# Shaping a minibinder for a cyanobacterial guanylyltransferase

The target is a probable molybdenum cofactor guanylyltransferase from Cyanobacteriota. Its site is built largely from loops, where exposed backbone and basic side chains lie beside hydrophobic patches.

Target sequence: MNIETLILAGGKSSRMGQDKALLKINNKPLLLNIYSIAKEISNRVSLITYNVEKYKKILPSDVVFISDSQPFQGALMAFAQGLKYVNSEWVFLLACDLPCLTLKEVKLWVSQLSQIPSEVMAFLPQNEKGWDCLCGFYRSSCYSSLNNYLQTNNRSFQRWLNEEKVRPIQVENQQVLFNCNTVQDYQSIGFSEKLGGNEEN

Starting binder, 76 residues: KKFTEEELAELFEFVKDAQEDEYNDLPSEDEFLKFIREKFGDELDKIEDEKELNKFFSEKFIELMEEKYKEKYLNQ

Structure prediction before any mutation:
Amino acid sequence: MNIETLILAGGKSSRMGQDKALLKINNKPLLLNIYSIAKEISNRVSLITYNVEKYKKILPSDVVFISDSQPFQGALMAFAQGLKYVNSEWVFLLACDLPCLTLKEVKLWVSQLSQIPSEVMAFLPQNEKGWDCLCGFYRSSCYSSLNNYLQTNNRSFQRWLNEEKVRPIQVENQQVLFNCNTVQDYQSIGFSEKLGGNEEN
Amino acid sequence: KKFTEEELAELFEFVKDAQEDEYNDLPSEDEFLKFIREKFGDELDKIEDEKELNKFFSEKFIELMEEKYKEKYLNQ
Repeated sequence: MNIETLILAGGKSSRMGQDKALLKINNKPLLLNIYSIAKEISNRVSLITYNVEKYKKILPSDVVFISDSQPFQGALMAFAQGLKYVNSEWVFLLACDLPCLTLKEVKLWVSQLSQIPSEVMAFLPQNEKGWDCLCGFYRSSCYSSLNNYLQTNNRSFQRWLNEEKVRPIQVENQQVLFNCNTVQDYQSIGFSEKLGGNEEN
Repeated sequence: KKFTEEELAELFEFVKDAQEDEYNDLPSEDEFLKFIREKFGDELDKIEDEKELNKFFSEKFIELMEEKYKEKYLNQ
């Protein structure tokens, strides 16, 4: 299976007054953890950001950087920009704020991709708000549909997906989709500034 | 040049839709426009181009969300 990963990072959103991608879990930036998972299942890992130099210092040299020429226009716009550079059948789209994402779970999802019917454009987890758009698989052929949608007066990922055929991922460990937005969220996953291996408080 | 209330409301909805997957507790139109007029009213009044207005609203929307998030964090 030929898969490329697009990571969305940018400092558009901060939590705790800091760039979420650079917050440390087990003395390691979240971004580096996300990269490590992406690298194991992908032929190529790209990062889309308006601030390339900020993240170049953190990530290994094999990461391809794509400059977000329309910053602050939302994740759907950033995704469309990244898709121009994708050559694989499937793209794994990842946000940086998934501290509990595991390679084990992602490998289970990857093992199912060859069975997804060709008319299905995306393979995504579901949550109470709809699709978990920033942690899942899209056929790179979705670019045409996405680009047409963006030329209308719309930027909603959820509404775009409602016009497409999407197959839900059966997630075994729902905790992998946990997002950190508050101090309590980070404390619940064992965030520590001096961590050398602690998993909890 | 001033934009109509309808034009500003439409642009607000457009910007809000773009950010809904990254933020919870999105502001109302009234909350956002109040933020703009109180802190950036002079800048808003100078904008005559629709693309410039879009960029301005997009940047200020994120600024408001980051301020609200930072306040929530600091008050916990």

All structures and binding outcomes here are predictions drawn from modelled interfaces, not measurements.

On the binder's first helix, Phe14 and Ala18 rest against target Arg155, Asp17 pairs with target Arg159, and Glu20 and Asp21 make hydrogen bonds nearby. The following loop adds polar contacts, and the third helix stretches from target Phe72 to target Val183. Each mutant is made from, and compared with, the best sequence so far, called the working design.

## Mutant 1: E20K+D21E

Once E20K+D21E is introduced, the predicted interaction weakens. Binder Glu20 and Asp21 originally hydrogen-bond to target Ser156 and Gln158, respectively, whereas the mutant cannot be placed reliably. Lysine may be unwelcome near the target's arginines, or the longer glutamate may overshoot its partner.

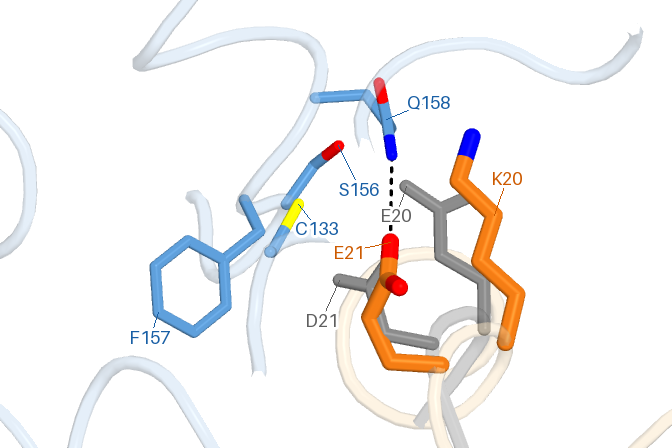
D21E and E20K beside target Ser156 and Gln158, with old side chains gray, new ones orange and target residues blue. These views use one predicted model apiece and draw its polar contacts as dashes; some don't hold up in repeat predictions, and the text doesn't count them.

## Mutant 2: E10K+S58A

The thing to know about E10K+S58A is that it leaves predicted binding about the same. Binder position 10 makes no lasting contact in either form. Binder Ala58 gives up serine's hydrogen bond to target Gln73, which seems dispensable or is offset by new packing elsewhere. Neither change is kept.

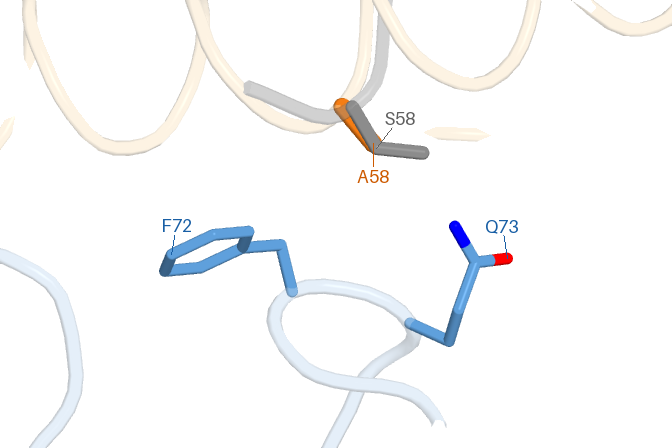
S58A beside target Phe72 and Gln73.

## Mutant 3: F14D+A18E+Y69Q

Once F14D+A18E+Y69Q is in the sequence, expected affinity is lower. Acids replace the binder side chains that lie against target Arg155, and glutamine replaces the ring against target Arg15 and Asn181. No dependable complex emerges. Lost packing is a plausible cause, although no single change can be blamed.

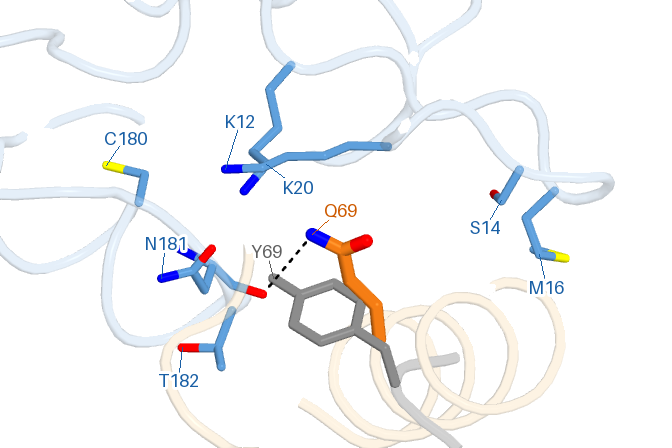
Y69Q among target Met16, Lys20 and Asn181.

## Mutant 4: Y23S+Y73F

For Y23S+Y73F, computed affinity worsens. In the working design, binder Tyr23 hydrogen-bonds from the loop to the backbone of target Lys12, and binder Tyr73 lies against target Met16 and Val183. Serine may be too short to keep that bond, but the mutant's placement is too uncertain to tell.

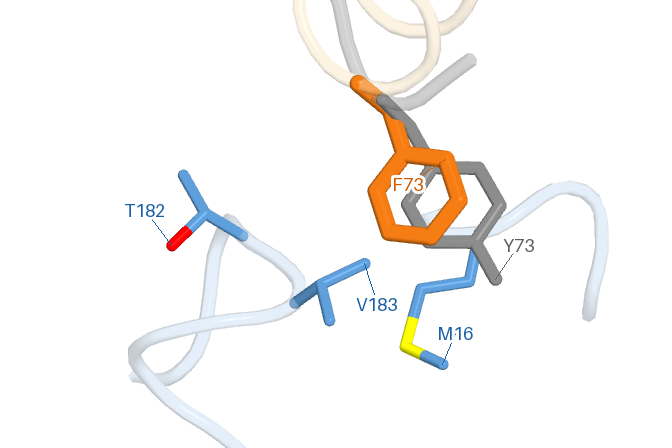
Y73F overlaid on the earlier pose, near target Met16 and Val183.

## Mutant 5: D17E+Q19F+N24H

The sequence containing D17E+Q19F+N24H is predicted to bind more tightly. Binder Glu17 keeps the salt bridge to target Arg159 and also packs against it. Binder Phe19 trades a hydrogen bond to the backbone of target Phe72 for packing across target Phe72, Gln73 and Gly74, where glycine's lack of a side chain may leave room for a ring. In the binder's loop, position 24 leaves target Lys129 to hydrogen-bond with target Asp97 and Asn179.

Binder Glu22 also gains a bond to the backbone of target Ala75, while binder Glu20 loses its bond to target Ser156. The changes share the credit, and all enter the working design.

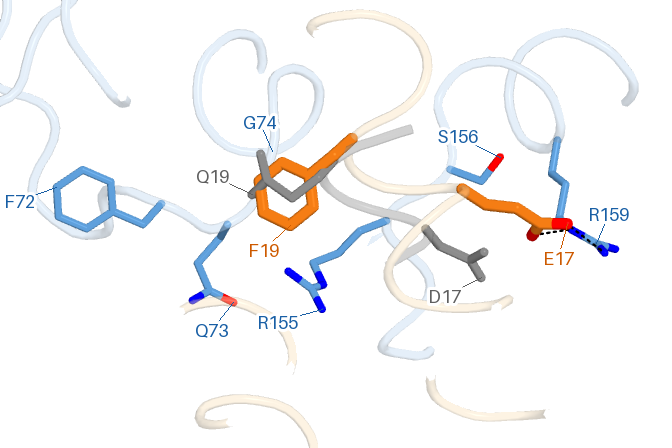
Q19F and D17E with target Phe72, Gly74 and Arg159.

## Mutant 6: F14Q+K72T

Once F14Q+K72T is introduced, the modelled interaction persists essentially unaltered. Binder Gln14 only grazes target Asn153 and Asn154, where phenylalanine packs, and binder position 72 stays at the fringe of target Val183. Neither original side chain appears essential here, and the working design stands.

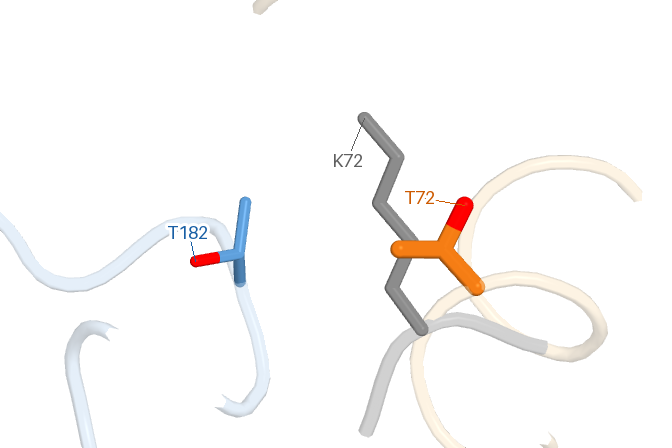
K72T beside target Thr182.

## Mutant 7: N54Q+K72F

The main point about N54Q+K72F is that it strengthens the predicted interaction. Near the end of the third helix, where lysine hardly reaches the target, binder Phe72 settles against target Leu23, Cys180, Asn181, Thr182, Val183 and Tyr186. Binder Gln54 loses asparagine's hydrogen bond to target Arg155. Burying the ring in a partly hydrophobic patch is the likelier explanation, though neither change is tested alone. Both are carried forward.

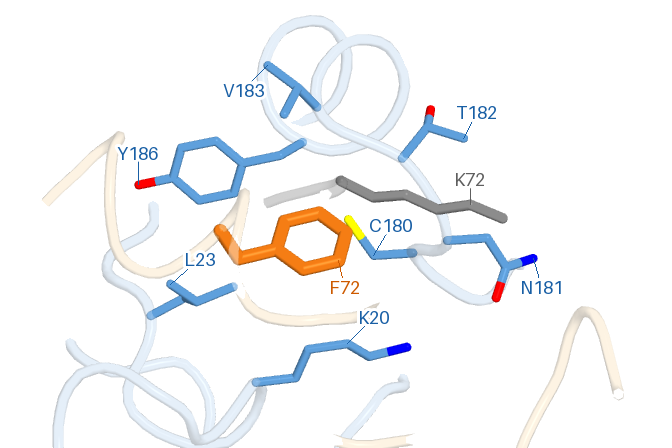
K72F near target Leu23, Val183 and Tyr186, with the old binder overlaid on the new pose.

## Mutant 8: F14E+E22D+E59K

With F14E+E22D+E59K in the sequence, expected affinity is far lower. The changes disturb binder Phe14 at target Arg155, binder Glu22 at the backbone of target Ala75, and binder Glu59 at target Phe72. Without a trustworthy model of the mutant complex, their effects cannot be separated.

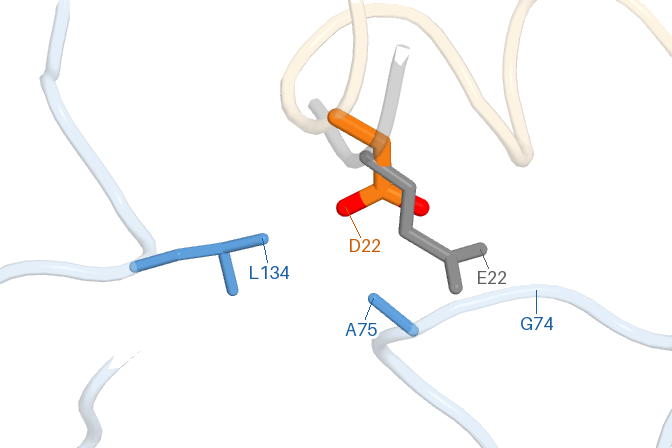
E22D overlaid on the earlier pose, near target Gly74 and Ala75.

## Mutant 9: F14Q+E22D+Y69F

For F14Q+E22D+Y69F, computed affinity worsens greatly. Binder Gln14 loses touch with the target, while binder Phe69 stays against target Lys20. Binder Asp22 still bonds to the backbone of target Ala75, but binder Ser58 and Glu59 no longer pack against target Phe72. Because F14Q is tolerated in mutant 6, suspicion falls on the other changes. Perhaps the shorter acid keeps its bond at the expense of fit elsewhere.

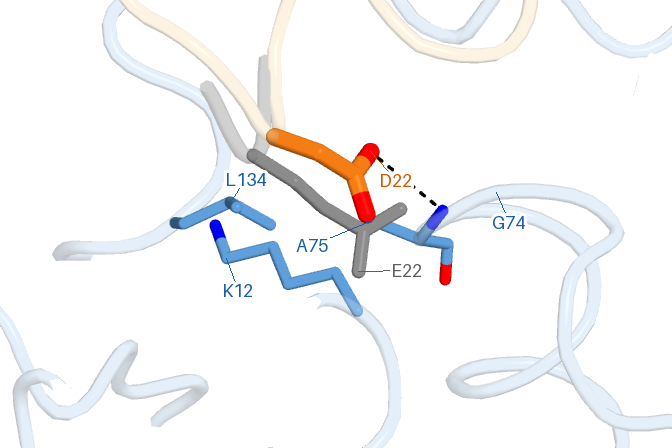
E22D with target Lys12, Gly74 and Ala75.

## Mutant 10: H24Y+F72L+Y73R

The sequence containing H24Y+F72L+Y73R is predicted to bind more loosely. Binder Tyr24 lacks histidine's hydrogen bond to target Asn179. Binder Leu72 reaches only target Thr182, and binder Arg73 gives up tyrosine's packing against target Gly17 and Gln18. The end of the third helix seems to cover the target better with aromatic rings.

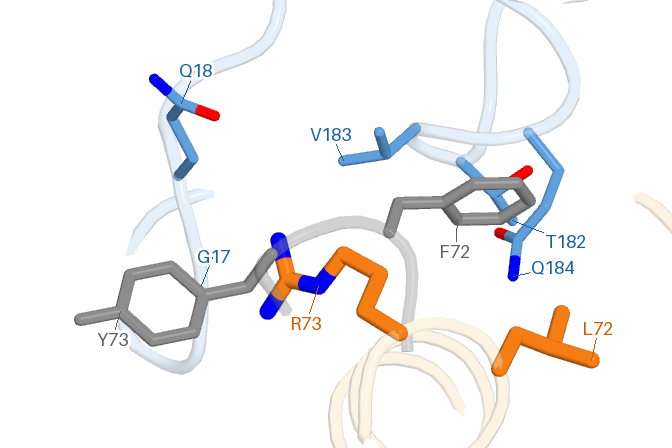
F72L and Y73R near target Gln18, Thr182 and Val183, with the old binder overlaid on the new pose.

## Mutant 11: I62K+Q76D

Once I62K+Q76D is introduced, the predicted interaction weakens. Binder Lys62 still meets target Phe72 but exchanges target Lys12 for Gly11, possibly because like charges repel. At the binder's tail, Asp76 loses glutamine's contact with target Leu23 and its bond to the backbone of target Lys24.

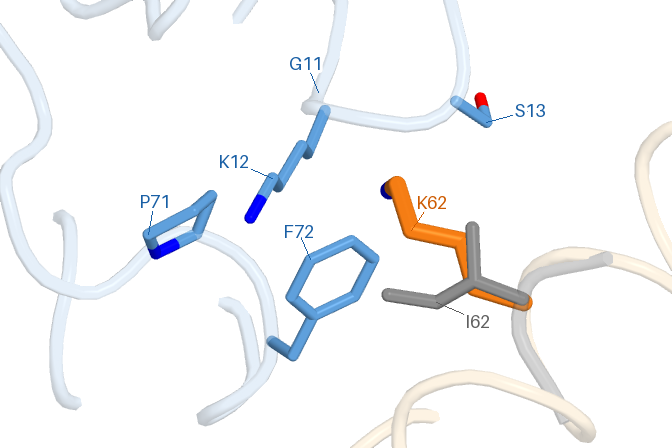
I62K with target Gly11, Lys12 and Phe72.

## Mutant 12: H24D+E71K

The thing to know about H24D+E71K is that it weakens modelled binding. Binder Asp24 hydrogen-bonds to target Asn181 instead of Asn179, and binder Lys71 loses glutamate's contact with target Val183. The neighbouring binder Phe72 also slips off target Leu23 and Cys180, so part of the cost may be indirect.

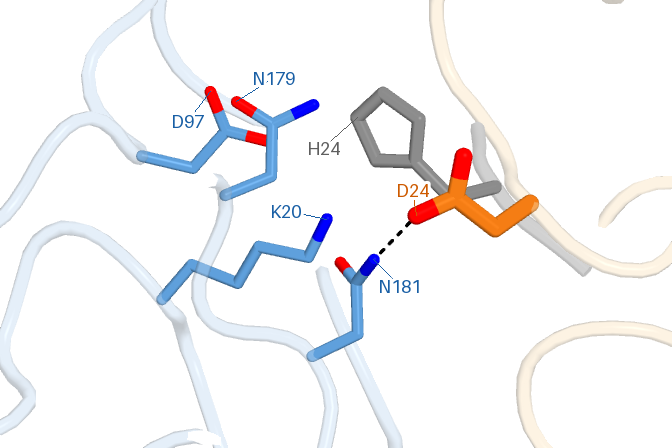
H24D with target Asp97, Asn179 and Asn181.

## Mutant 13: L11M+D45E

Once L11M+D45E is in the sequence, expected affinity is higher. These positions, on the binder's first and second helices, make no persistent target contact before or after. Elsewhere, binder Glu66 and Tyr73 gain hydrogen bonds to the backbones of target Ser13 and Asp19, respectively. The helices may settle differently, but direct contacts do not explain the gain. Both changes join the working design.

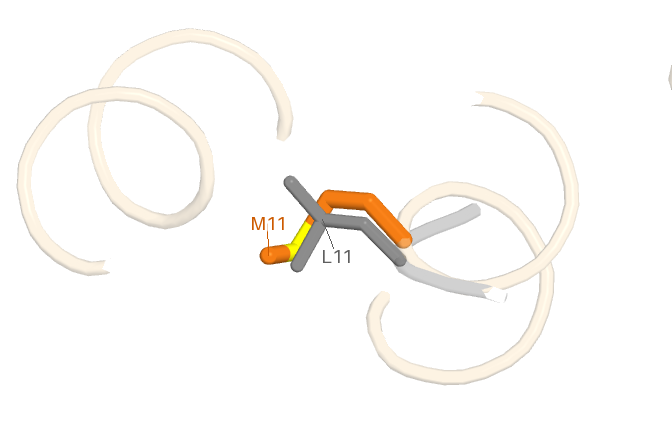
L11M, with no target residue close enough to draw.

## Mutant 14: E20W+S58M

For E20W+S58M, computed affinity falls sharply. Binder Glu20 only skims the target, while binder Ser58 now touches target Phe72 and hydrogen-bonds to its backbone. Both replacements are bulkier, and methionine has no hydroxyl. Crowding is plausible, though no reliable bound arrangement is available to confirm it.

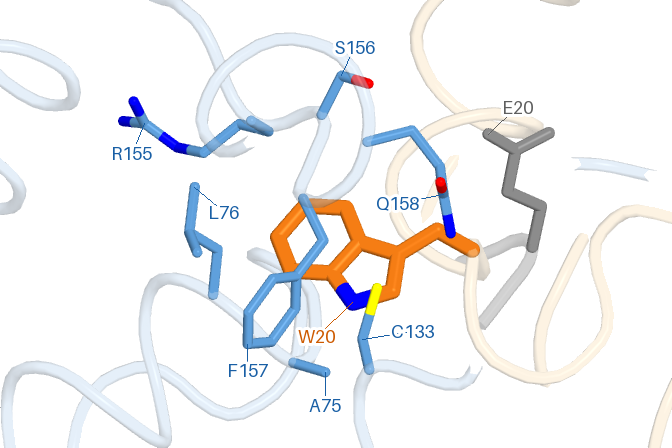
E20W overlaid on the earlier pose, near target Ser156, Phe157 and Gln158.

## Mutant 15: F14E+E22S

The sequence containing F14E+E22S is predicted to bind far more loosely. In the working design, binder Phe14 lies against target Arg155, and binder Glu22 both pairs with target Lys12 and bonds to the backbone of target Ala75. The mutant's position is unresolved. Serine probably lacks the reach and charge for that role, although losing the ring may contribute.

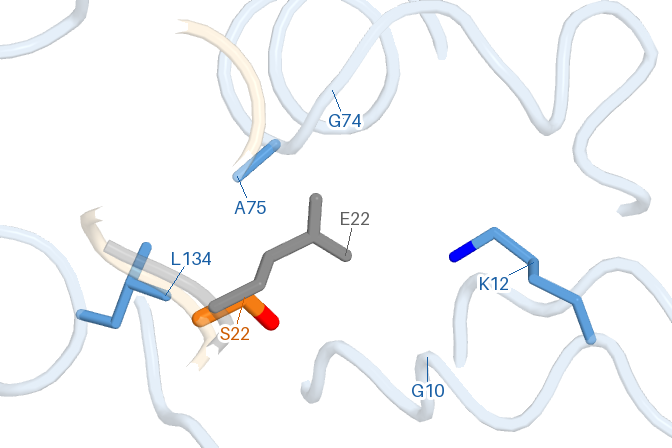
E22S overlaid on the earlier pose, near target Lys12 and Ala75.

## Mutant 16: F19Q+H24N+Q54N

Once F19Q+H24N+Q54N is introduced, the predicted interaction weakens greatly. Each change restores a starting residue. Binder Gln19 recovers its backbone hydrogen bond but surrenders packing against target Phe72 and Gly74, while binder Asn24 loses target Asp97 and Asn179. Binder position 54 is marginal either way, which suggests, as mutant 5 does, that binder Phe19, His24 or both matter.

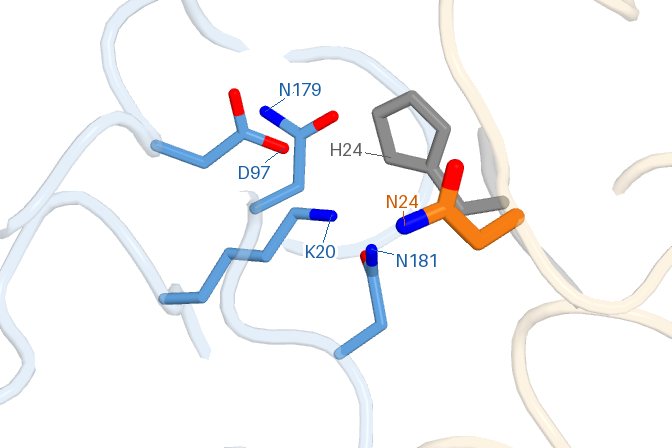
H24N with target Asp97, Asn179 and Asn181.

## Mutant 17: H24E+Y69F

The main point about H24E+Y69F is that it weakens predicted binding. Binder Glu24 forms a salt bridge with target Lys129 but loses histidine's bond to target Asp97, which may repel an acid. Binder Phe69 adds contacts with target Asn181 and Tyr186. However, the binder shifts, and its Glu66 releases the backbone of target Lys12. Local gains apparently fail to repay such losses.

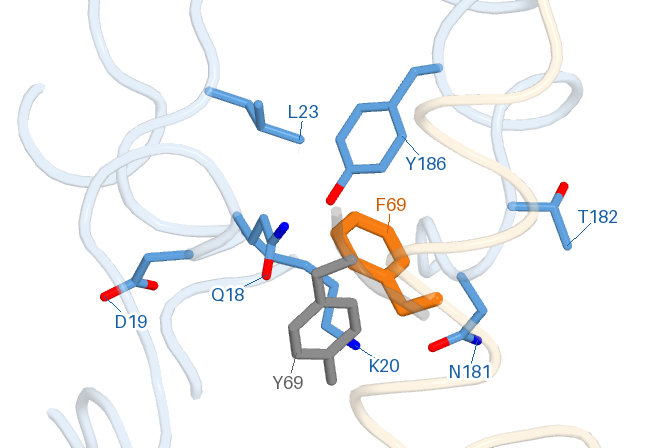
Y69F with target Gln18, Lys20, Asn181 and Tyr186.

## Mutant 18: A18Y+F19M+Y73T

With A18Y+F19M+Y73T in the sequence, expected affinity is far lower. No convincing complex is obtained, so explanations are tentative. Binder Tyr18 may crowd target Arg155, and binder Met19 offers no flat face to target Phe72 and Gly74. Binder Thr73 is probably too short to keep tyrosine's bonds to the backbones of target Asp19 and Leu23.

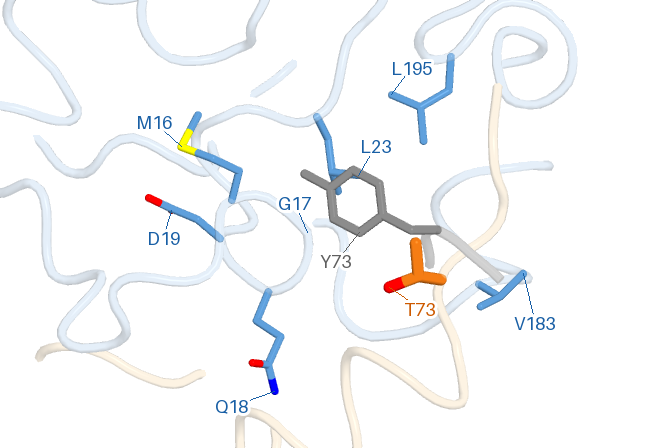
Y73T overlaid on the earlier pose, near target Gly17, Asp19 and Leu23.

## What the target wants from a binder

The best design is mutant 13, which carries L11M+D17E+Q19F+N24H+D45E+N54Q+K72F and is predicted to bind far better than the start, with a confidently modelled interface.

Final sequence: KKFTEEELAEMFEFVKEAFEDEYHDLPSEDEFLKFIREKFGDELEKIEDEKELQKFFSEKFIELMEEKYKEFYLNQ

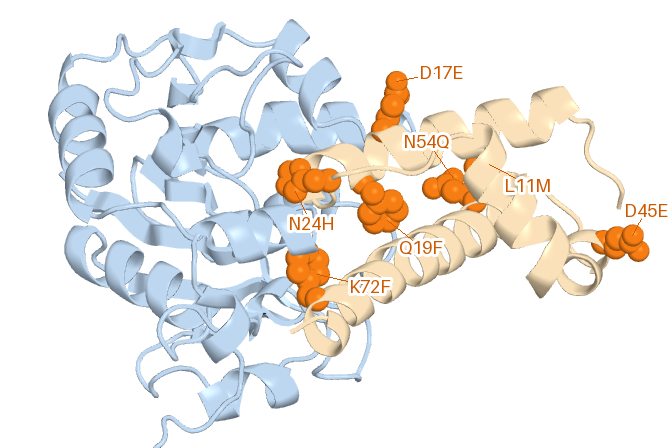
The final complex, with the target pale blue, the binder pale orange and side chains that differ from the start as orange spheres.

Because the changes come in groups, preferences at single positions are inferences. Along the binder's first helix and loop, the predictions favor phenylalanine at 19 against target Phe72 and Gly74, glutamate at 22 reaching target Lys12 and Ala75, and histidine at 24 beside target Asp97 and Asn179. In support, an acid at binder position 17 pairs with target Arg159, and binder Asp21 bonds to target Gln158.

On the binder's third helix, they favor a small residue at 58, isoleucine at 62 and glutamate at 66, followed by an aromatic cluster. Binder Tyr69 lies against target Lys20, binder Phe72 covers target Leu23, Val183 and Tyr186, and binder Tyr73 bonds to exposed target backbone.

The predictions disfavor combinations that shorten binder Glu22, replace binder His24 or these aromatic residues, put an acid at binder position 14, add bulk at 18, 20 or 58, or bring lysine to 20, 59, 62 or 71. Overall, they favor rings on the target's hydrophobic patches and acids long enough to reach its basic side chains and backbone.